User: The target is ubiquitin-like protein 3: MSSNVPADMINLRLILVSGKTKEFLFSPNDSASDIAKHVYDNWPMDWEEEQVSSPNILRLIYQGRFLHGNVTLGALKLPFGKTTVMHLVARETLPEPNSQGQRNREKTGESNCCVIL

The starting design is a 65-residue minibinder: MSEEEIEELIERLIKQYSPEISEIIMDILKERVGDNEEEVEKEFRRYIRISVKSQREQLEEEEES

Structure prediction before any mutation:
């Protein structure tokens, strides 16, 4: 059985940091935010270990650049009928803005073994 | 396309990444492989290689059909 894919659809192959891949079809009118939402809502079963808590933390990388959420695939001039490869990452993995670890890392000033400059 | 040409494409693509983007990706990778910078960079290169090889395989399929 064939699918009824319109000639103006774009096929994206998304690659996770784990190396897993999956292809999705989108319209040129779909933005990077729309893509993140769609992928989140249709999260592949094979990606269970990579499941994220929200589509808002998903980011697309194309040719070494993050796509802003409002950038559409049509603005990128991607070819129809061909597969375009992009990377998909989750940004929520950035830690809380507490770069020194205050409570337990006052450096335990009695020991220098943990501070090798 | 030879394996040597693929390695050159990987190096060019890696150079397209800004330091800001590279740092973000490497921070994400640290959660998978730990804080060893050498291992993180190796995983970053592996991540990029997957996309380069995927593109090459796609082109070869189209020429054969």
């Amino acid at each position: 059985m064939s699918s009824n894919v319109p000639a103006d659809m774009i096929n994206l192959r998304l690659i996770l940091v784990s190396g897993k891949t999956k292809e999705f079809l989108f319209s040129p009118n779909d933005s990077a935010s729309d893509i993140a939402k769609h992928v989140y809502d249709n999260w592949p079963m094979d990606w269970e270990e990579e499941q994220v808590s929200s589509p808002n933390i998903l980011r697309l990388i194309y040719q070494g650049r993050f796509l802003h959420g409002n950038v559409t695939l049509g603005a990128l001039k991607l070819p129809f009928g061909k597969t375009t490869v992009m990377h998909l990452v989750a940004r929520e993995t950035l830690p809380e803005p507490n770069s020194q670890g205050q409570r337990n890392r006052e450096k335990t000033g009695e020991s220098n073994c943990c501070v090798i400059l | 396309m030879s394996e040597e040409e693929i390695e050159e494409l990987i190096e060019r693509l890696i150079k397209q990444y800004s330091p800001e983007i590279s740092e973000i990706i490497m921070d994400i990778l640290k959660e998978r492989v730990g804080d060893n910078e050498e291992e993180v960079e190796k995983e970053f290169r592996r991540y990029i290689r997957i996309s380069v090889k995927s593109q090459r395989e796609q082109l070869e399929e189209e020429e054969e059909s």

How does it sit on the target?

Advisor: Binder helix 3 lies across the target's strands. Its Y47 rests against target I15, L16, V17, H87 and V89, hydrogen bonding to H87 and the I15 backbone. Further along, binder S51 and S54 hydrogen bond to target H87 and R13 respectively, and binder E62 forms a salt bridge with target K82. On helix 2, I21 and I24 meet target F66, while I28, L29 and R32 gather around target V17.

Every structure and outcome here is computed, and none is confirmed by experiment.

User: Would I28->T with R32->W be a gain or a loss for binding?

Advisor: A large predicted loss. In the starting design, binder I28 touches target V17 and V89, and binder R32 touches target V17 and S18. The mutant cannot be placed reliably, so its contacts offer no explanation. The start remains the incumbent, the best design so far and the base for the next mutant.

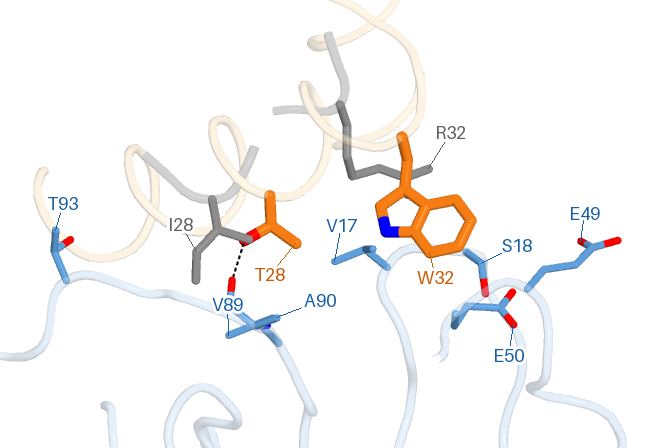
I28->T and R32->W near target V17, S18 and V89, with old side chains gray, new ones orange and target residues blue. These views use one predicted model apiece and draw its polar contacts as dashes; the discussion ignores those that don't recur across predictions.

User: Do Y47->H, I48->E and Q58->H make this a weaker binder?

Advisor: Yes, weaker in the prediction. Binder H47 hydrogen bonds to the backbone of target L16, V17 and G19 but lacks tyrosine's packing against I15, H87 and V89. Binder position 48 loses a marginal contact with target H87, and position 58 moves from target T83 to R13. The whole binder shifts, and no single swap can be blamed.

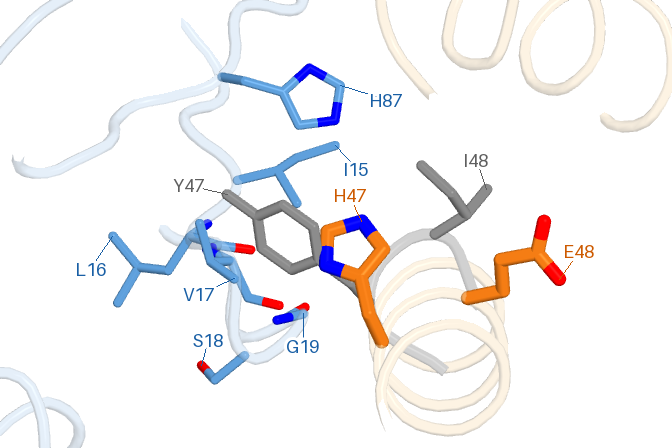
Y47->H and I48->E beside target I15, V17, G19 and H87.

User: Is L29->Y with Y47->V likely to strengthen binding?

Advisor: No, it is predicted to be neutral, so the incumbent stays. Binder Y29 meets target V17 as leucine does. Binder V47 reaches only target G19, while binder I24 picks up target R91. The contacts do not explain why giving up tyrosine's network costs so little here.

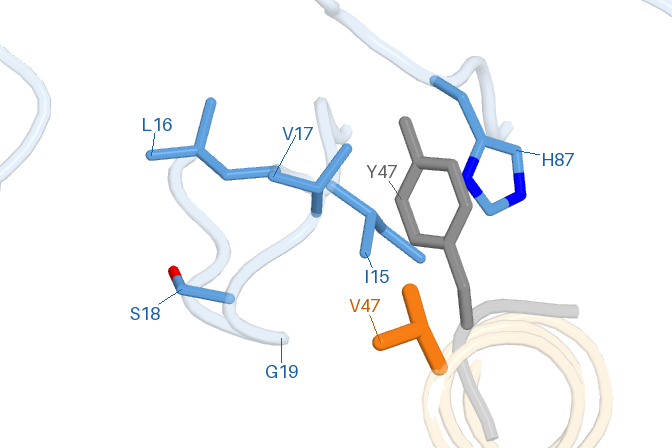
Y47->V near target I15, V17, G19 and H87.

User: What is the effect of Y17->W with I50->M?

Advisor: Negative, as modelled. Binder W17 keeps target I61 and G64 and adds H87, but binder M50 only grazes target I15 and G19, where isoleucine packs. Binder Y47 also loses its hydrogen bond to the target I15 backbone. Those losses may outweigh the added contact.

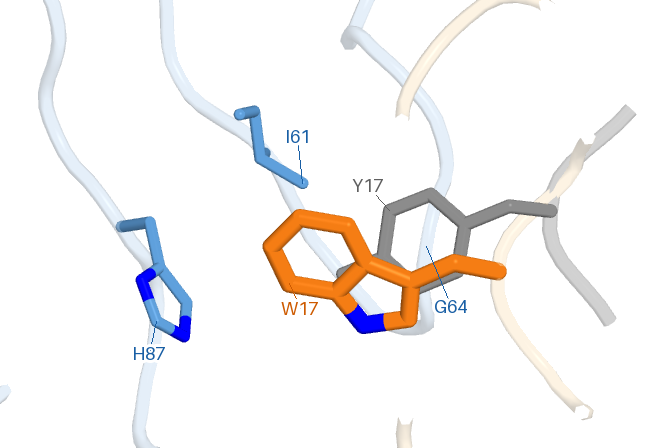
Y17->W beside target I61, G64 and H87.

User: Would you expect Y17->W, Y47->F and Q58->E to destabilise the complex?

Advisor: Yes, the complex is predicted to be less stable. Binder F47 retains much of the ring's packing but has no hydroxyl, and the hydrogen bonds to target I15 and H87 disappear. Binder W17 keeps target G64 but loses I61, while binder E58 still meets target T83. Any of the swaps could contribute.

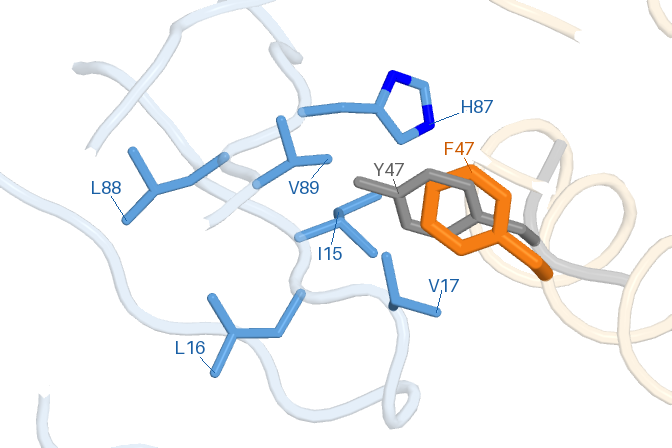
Y47->F among target I15, L16, V17, H87 and V89.

User: Is I21->V with Y47->A a gain or a loss?

Advisor: A computed loss. Both swaps shrink side chains that touch the target, binder I21 at target R65 and F66, and binder Y47 across the strands. Reduced packing is a plausible cause, but the mutant has no dependable pose to check.

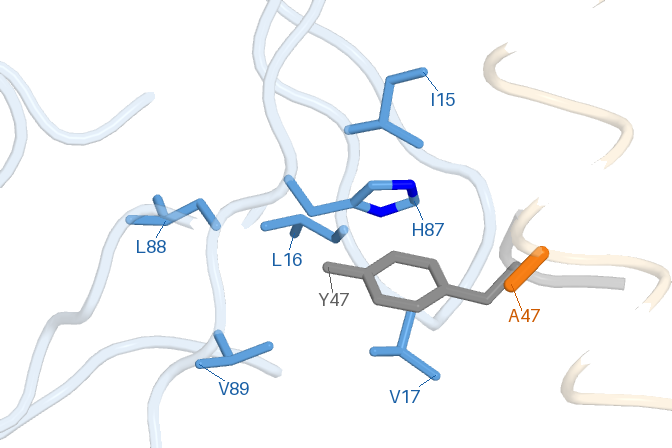
Y47->A near target I15, V17, H87 and V89.

User: Do I21->T, I24->V and Q55->E weaken the binder?

Advisor: No, predicted binding is stronger, and this mutant becomes the incumbent. Binder T21 keeps target R65 and F66, adds I61 and G64, and hydrogen bonds to the G64 backbone, as does the backbone of binder S18. Binder V24 keeps target F66 and adds R91, L94 and P95, while binder E55 loosens against target V85. Threonine offers both a methyl and a hydroxyl, which may suit this loop's accessible backbone, though the swaps are not separated here.

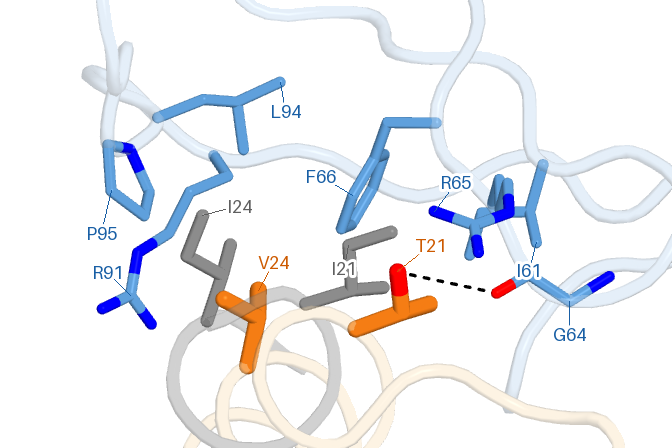
I21->T and I24->V beside target I61, G64, F66, R91 and P95.

User: Is V24->W with Y47->V likely to strengthen binding?

Advisor: No, it is expected to weaken it. Binder W24 keeps target F66 and R91 but trades L94 and P95 for R59 and V89. Binder V47 touches only target V17. Since Y47->V also appears in a neutral mutant, the cost may come from tryptophan or from the different surrounding residues.

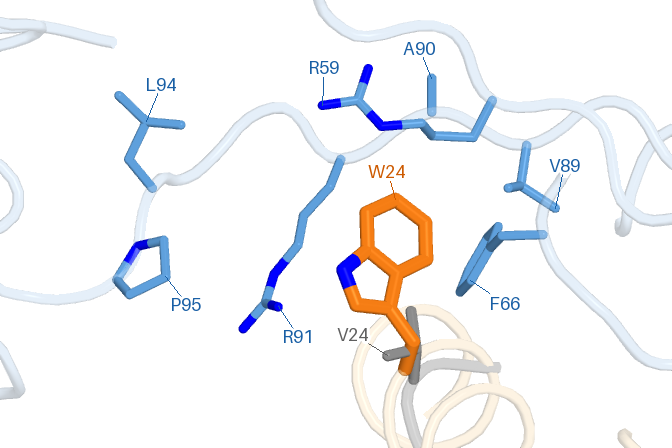
V24->W among target R59, F66, V89, R91 and P95.

User: What is the effect of E55->A with E62->Q?

Advisor: Neutral, by prediction, and neither swap is kept. Binder A55 drops a faint contact with target V85, and binder Q62 only brushes target K82 in place of the salt bridge. That charge pair seems to contribute little.

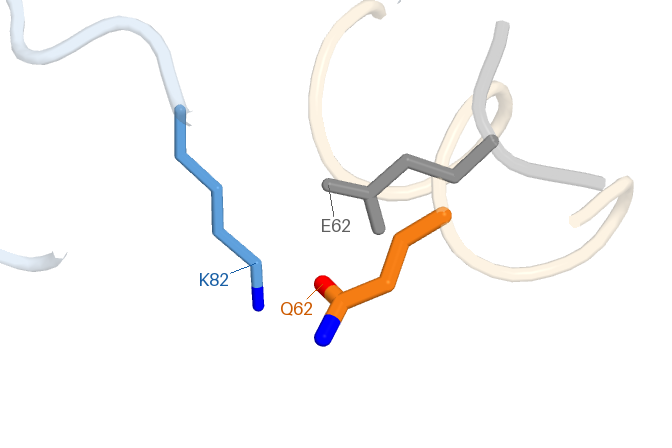
E62->Q beside target K82.

User: Would Y17->R with V24->L destabilise the complex?

Advisor: Yes, severely, according to the prediction. In the incumbent, binder Y17 lies against target I61 and G64, and binder V24 against target F66, R91, L94 and P95. A charge beside hydrophobic I61 or a longer side chain beside F66 could fit poorly, but the mutant's placement is too uncertain to tell.

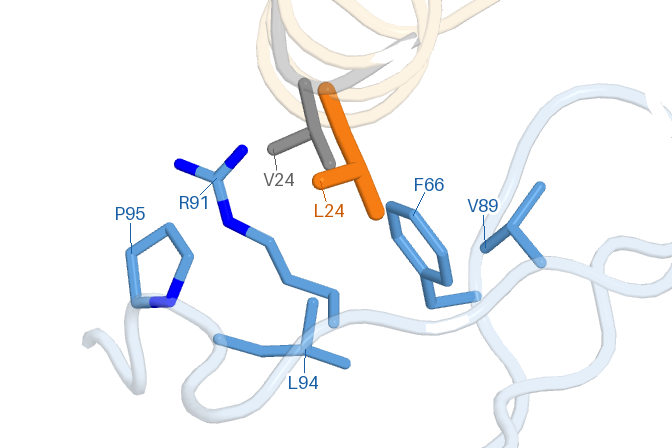
V24->L near target F66, R91, L94 and P95.

User: Would T21->I with K30->R be a gain or a loss?

Advisor: A predicted loss. Restoring binder I21 keeps target R65 and F66 but gives up I61 and G64, and the hydrogen bonds from binder positions 18 and 21 to target G64 vanish. Binder position 30 makes no lasting contact either way, which points to threonine as the useful residue.

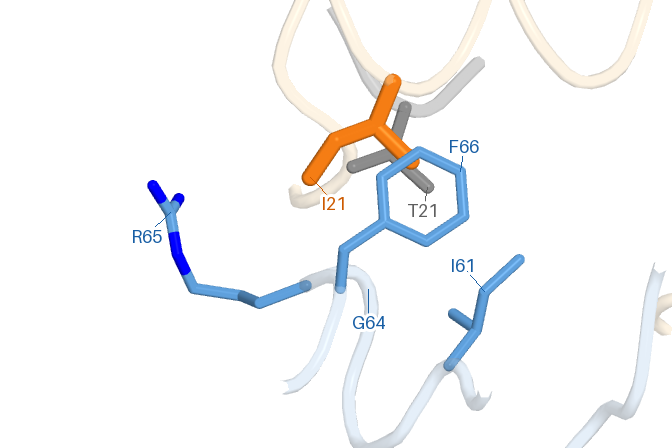
T21->I beside target I61, G64, R65 and F66.

User: Does Q16->G with S54->M make a weaker binder?

Advisor: No, a stronger one as modelled, and both swaps join the incumbent. Binder M54 replaces serine's hydrogen bond to target R13 with packing against target R13, I15 and T21. Binder G16 sheds a slight contact with target Q63. Methionine's long, flexible side chain may cover these strands better, though a contribution from glycine cannot be excluded.

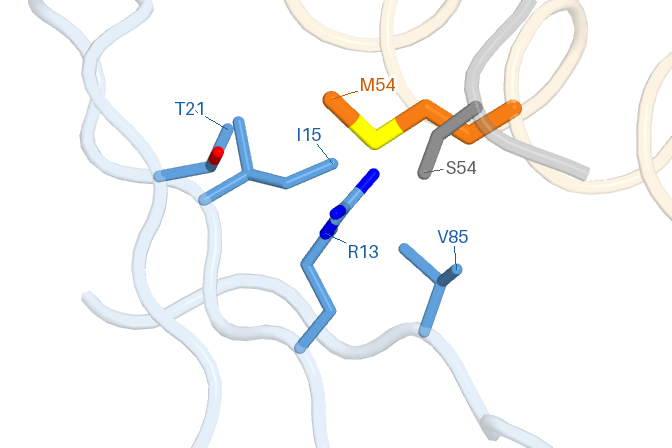
S54->M beside target R13, I15, T21 and V85.

User: Is S18->T with I25->F likely to strengthen binding?

Advisor: No, predicted binding is far weaker. Binder T18 preserves the backbone hydrogen bond to target G64, and binder F25 touches target H87 as well as I61. However, the binder shifts: its Y17 leaves target I61, its T21 leaves target R65, and its Y47 loses a hydrogen bond that the incumbent makes to the target L88 backbone. The added bulk may push neighbours out of position.

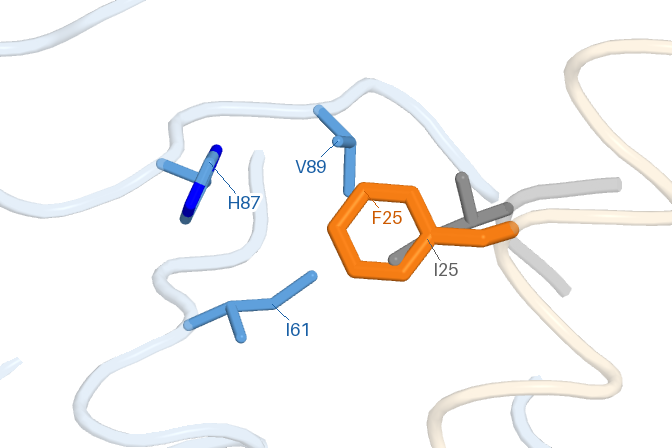
I25->F near target I61, H87 and V89.

User: What does V24->I with Y47->W do to binding?

Advisor: Negative, and strongly so in the prediction. Binder W47 remains well surrounded and reaches target I61, but loses target I15 and trades backbone hydrogen bonds at I15 and L88 for bonding at L16. Binder I24 loses target L94 and P95, and the hydrogen bonds to target G64 break. Larger side chains may again disturb the fit nearby.

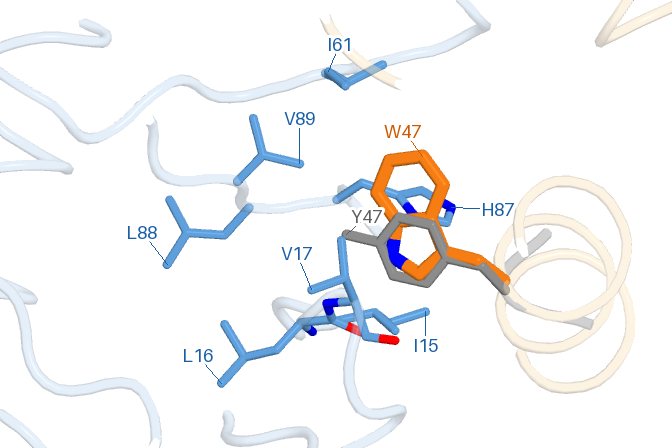
Y47->W among target I15, L16, V17, I61 and H87.

User: Would you expect D27->Y with Y47->E to destabilise the complex?

Advisor: Yes, the computed destabilisation is large. The swaps remove binder D27's salt bridge with target R91 and put a charge where binder Y47 meets a largely hydrophobic patch. Either could hurt, but no trustworthy pose emerges to show how.

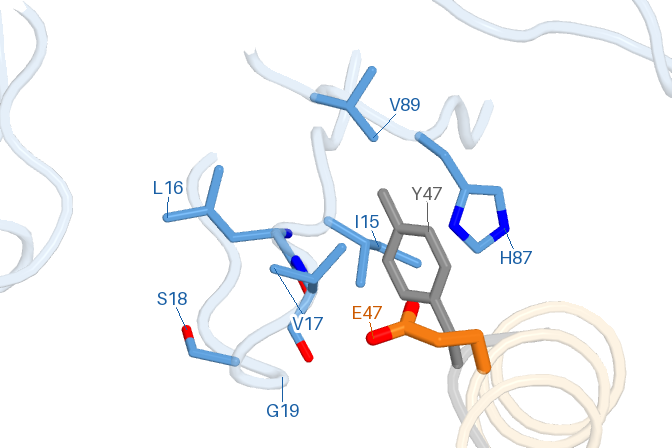
Y47->E near target I15, V17, H87 and V89.

User: Is E20->R with E62->A a gain or a loss?

Advisor: Neither, as predicted, so the incumbent stands. Binder E20 touches target P97, while R20 adds target L94 and P95, hydrogen bonding to the P95 backbone. Binder A62 loses the salt bridge to target K82, and binder E31 gains one with target R91. These changes may cancel, or each may matter little.

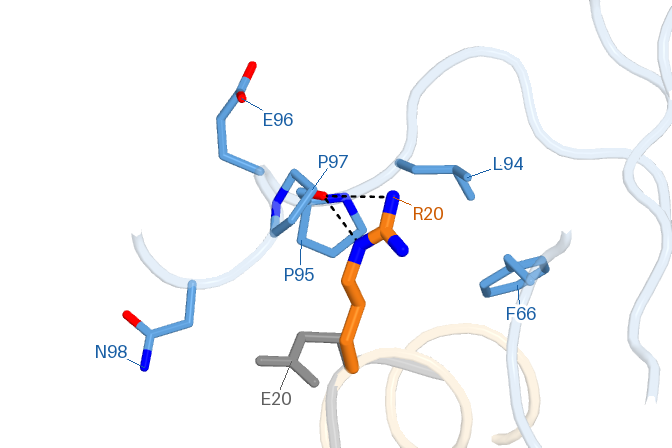
E20->R beside target L94, P95 and P97.

User: Does Q58->L with S65->Q weaken binding?

Advisor: No, predicted binding is stronger, and this mutant becomes the incumbent. Binder L58 packs against target T83, replacing glutamine's hydrogen bond to that residue's backbone. Binder position 65 has no stable contact before or after. Leucine's nonpolar contact is the likelier cause, though it is not isolated, and the gain comes despite binder Y17 losing target I61 and binder I50 losing target G19.

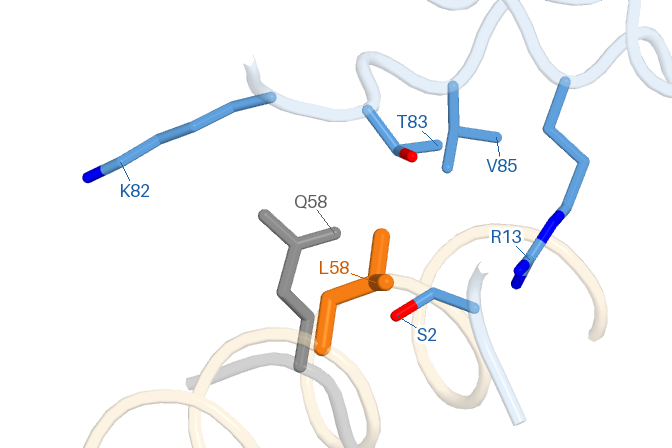
Q58->L near target R13, K82, T83 and V85.

User: Which design is best overall?

Advisor: The one carrying Q16->G, I21->T, I24->V, S54->M, Q55->E, Q58->L and S65->Q. It has a confidently modelled interface and is predicted to bind far better than the start.

Its sequence is: MSEEEIEELIERLIKGYSPETSEVIMDILKERVGDNEEEVEKEFRRYIRISVKMERELLEEEEEQ

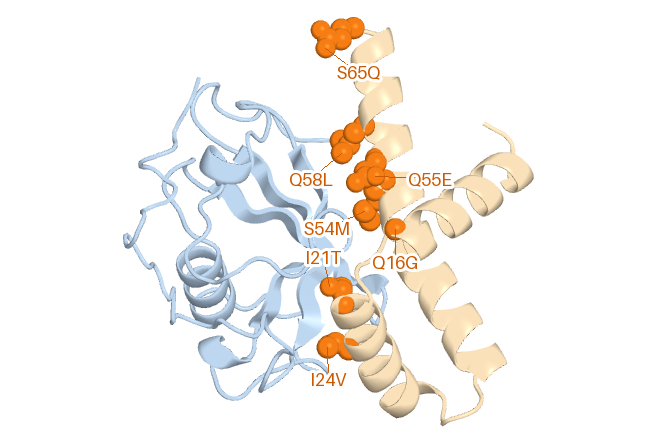
The whole final complex, with the target pale blue, the binder pale orange and side chains that differ from the start as orange spheres.

User: What does this target want from a binder?

Advisor: The predictions favor compact side chains on helix 2 near target I61, G64 and F66. Threonine at binder position 21 has the best support, combining packing with a hydrogen bond to the target G64 backbone. Valine at 24 and isoleucine at 25 fit alongside it, and every mutant that enlarges either fares worse, although always with another swap present.

Across the target's strands, they favor tyrosine at binder position 47, offering a ring and a hydroxyl to the patch around target I15, V17, H87 and V89. No mutant replacing it improves, though one with valine holds level. Further along helix 3, nonpolar M54 and L58 each appear in an improved mutant, suggesting that packing near target R13, I15 and T83 is worth more than the hydrogen bonds it replaces. The salt bridge from binder position 62 looks dispensable.

The predictions disfavor combinations that put charge at binder positions 17 or 47, put tryptophan at 17, 24 or 47, or disturb binder I28 and R32 beside target V17. They favor adding packing where it leaves the hydrogen bonds to target G64 and the fit around binder Y47 intact.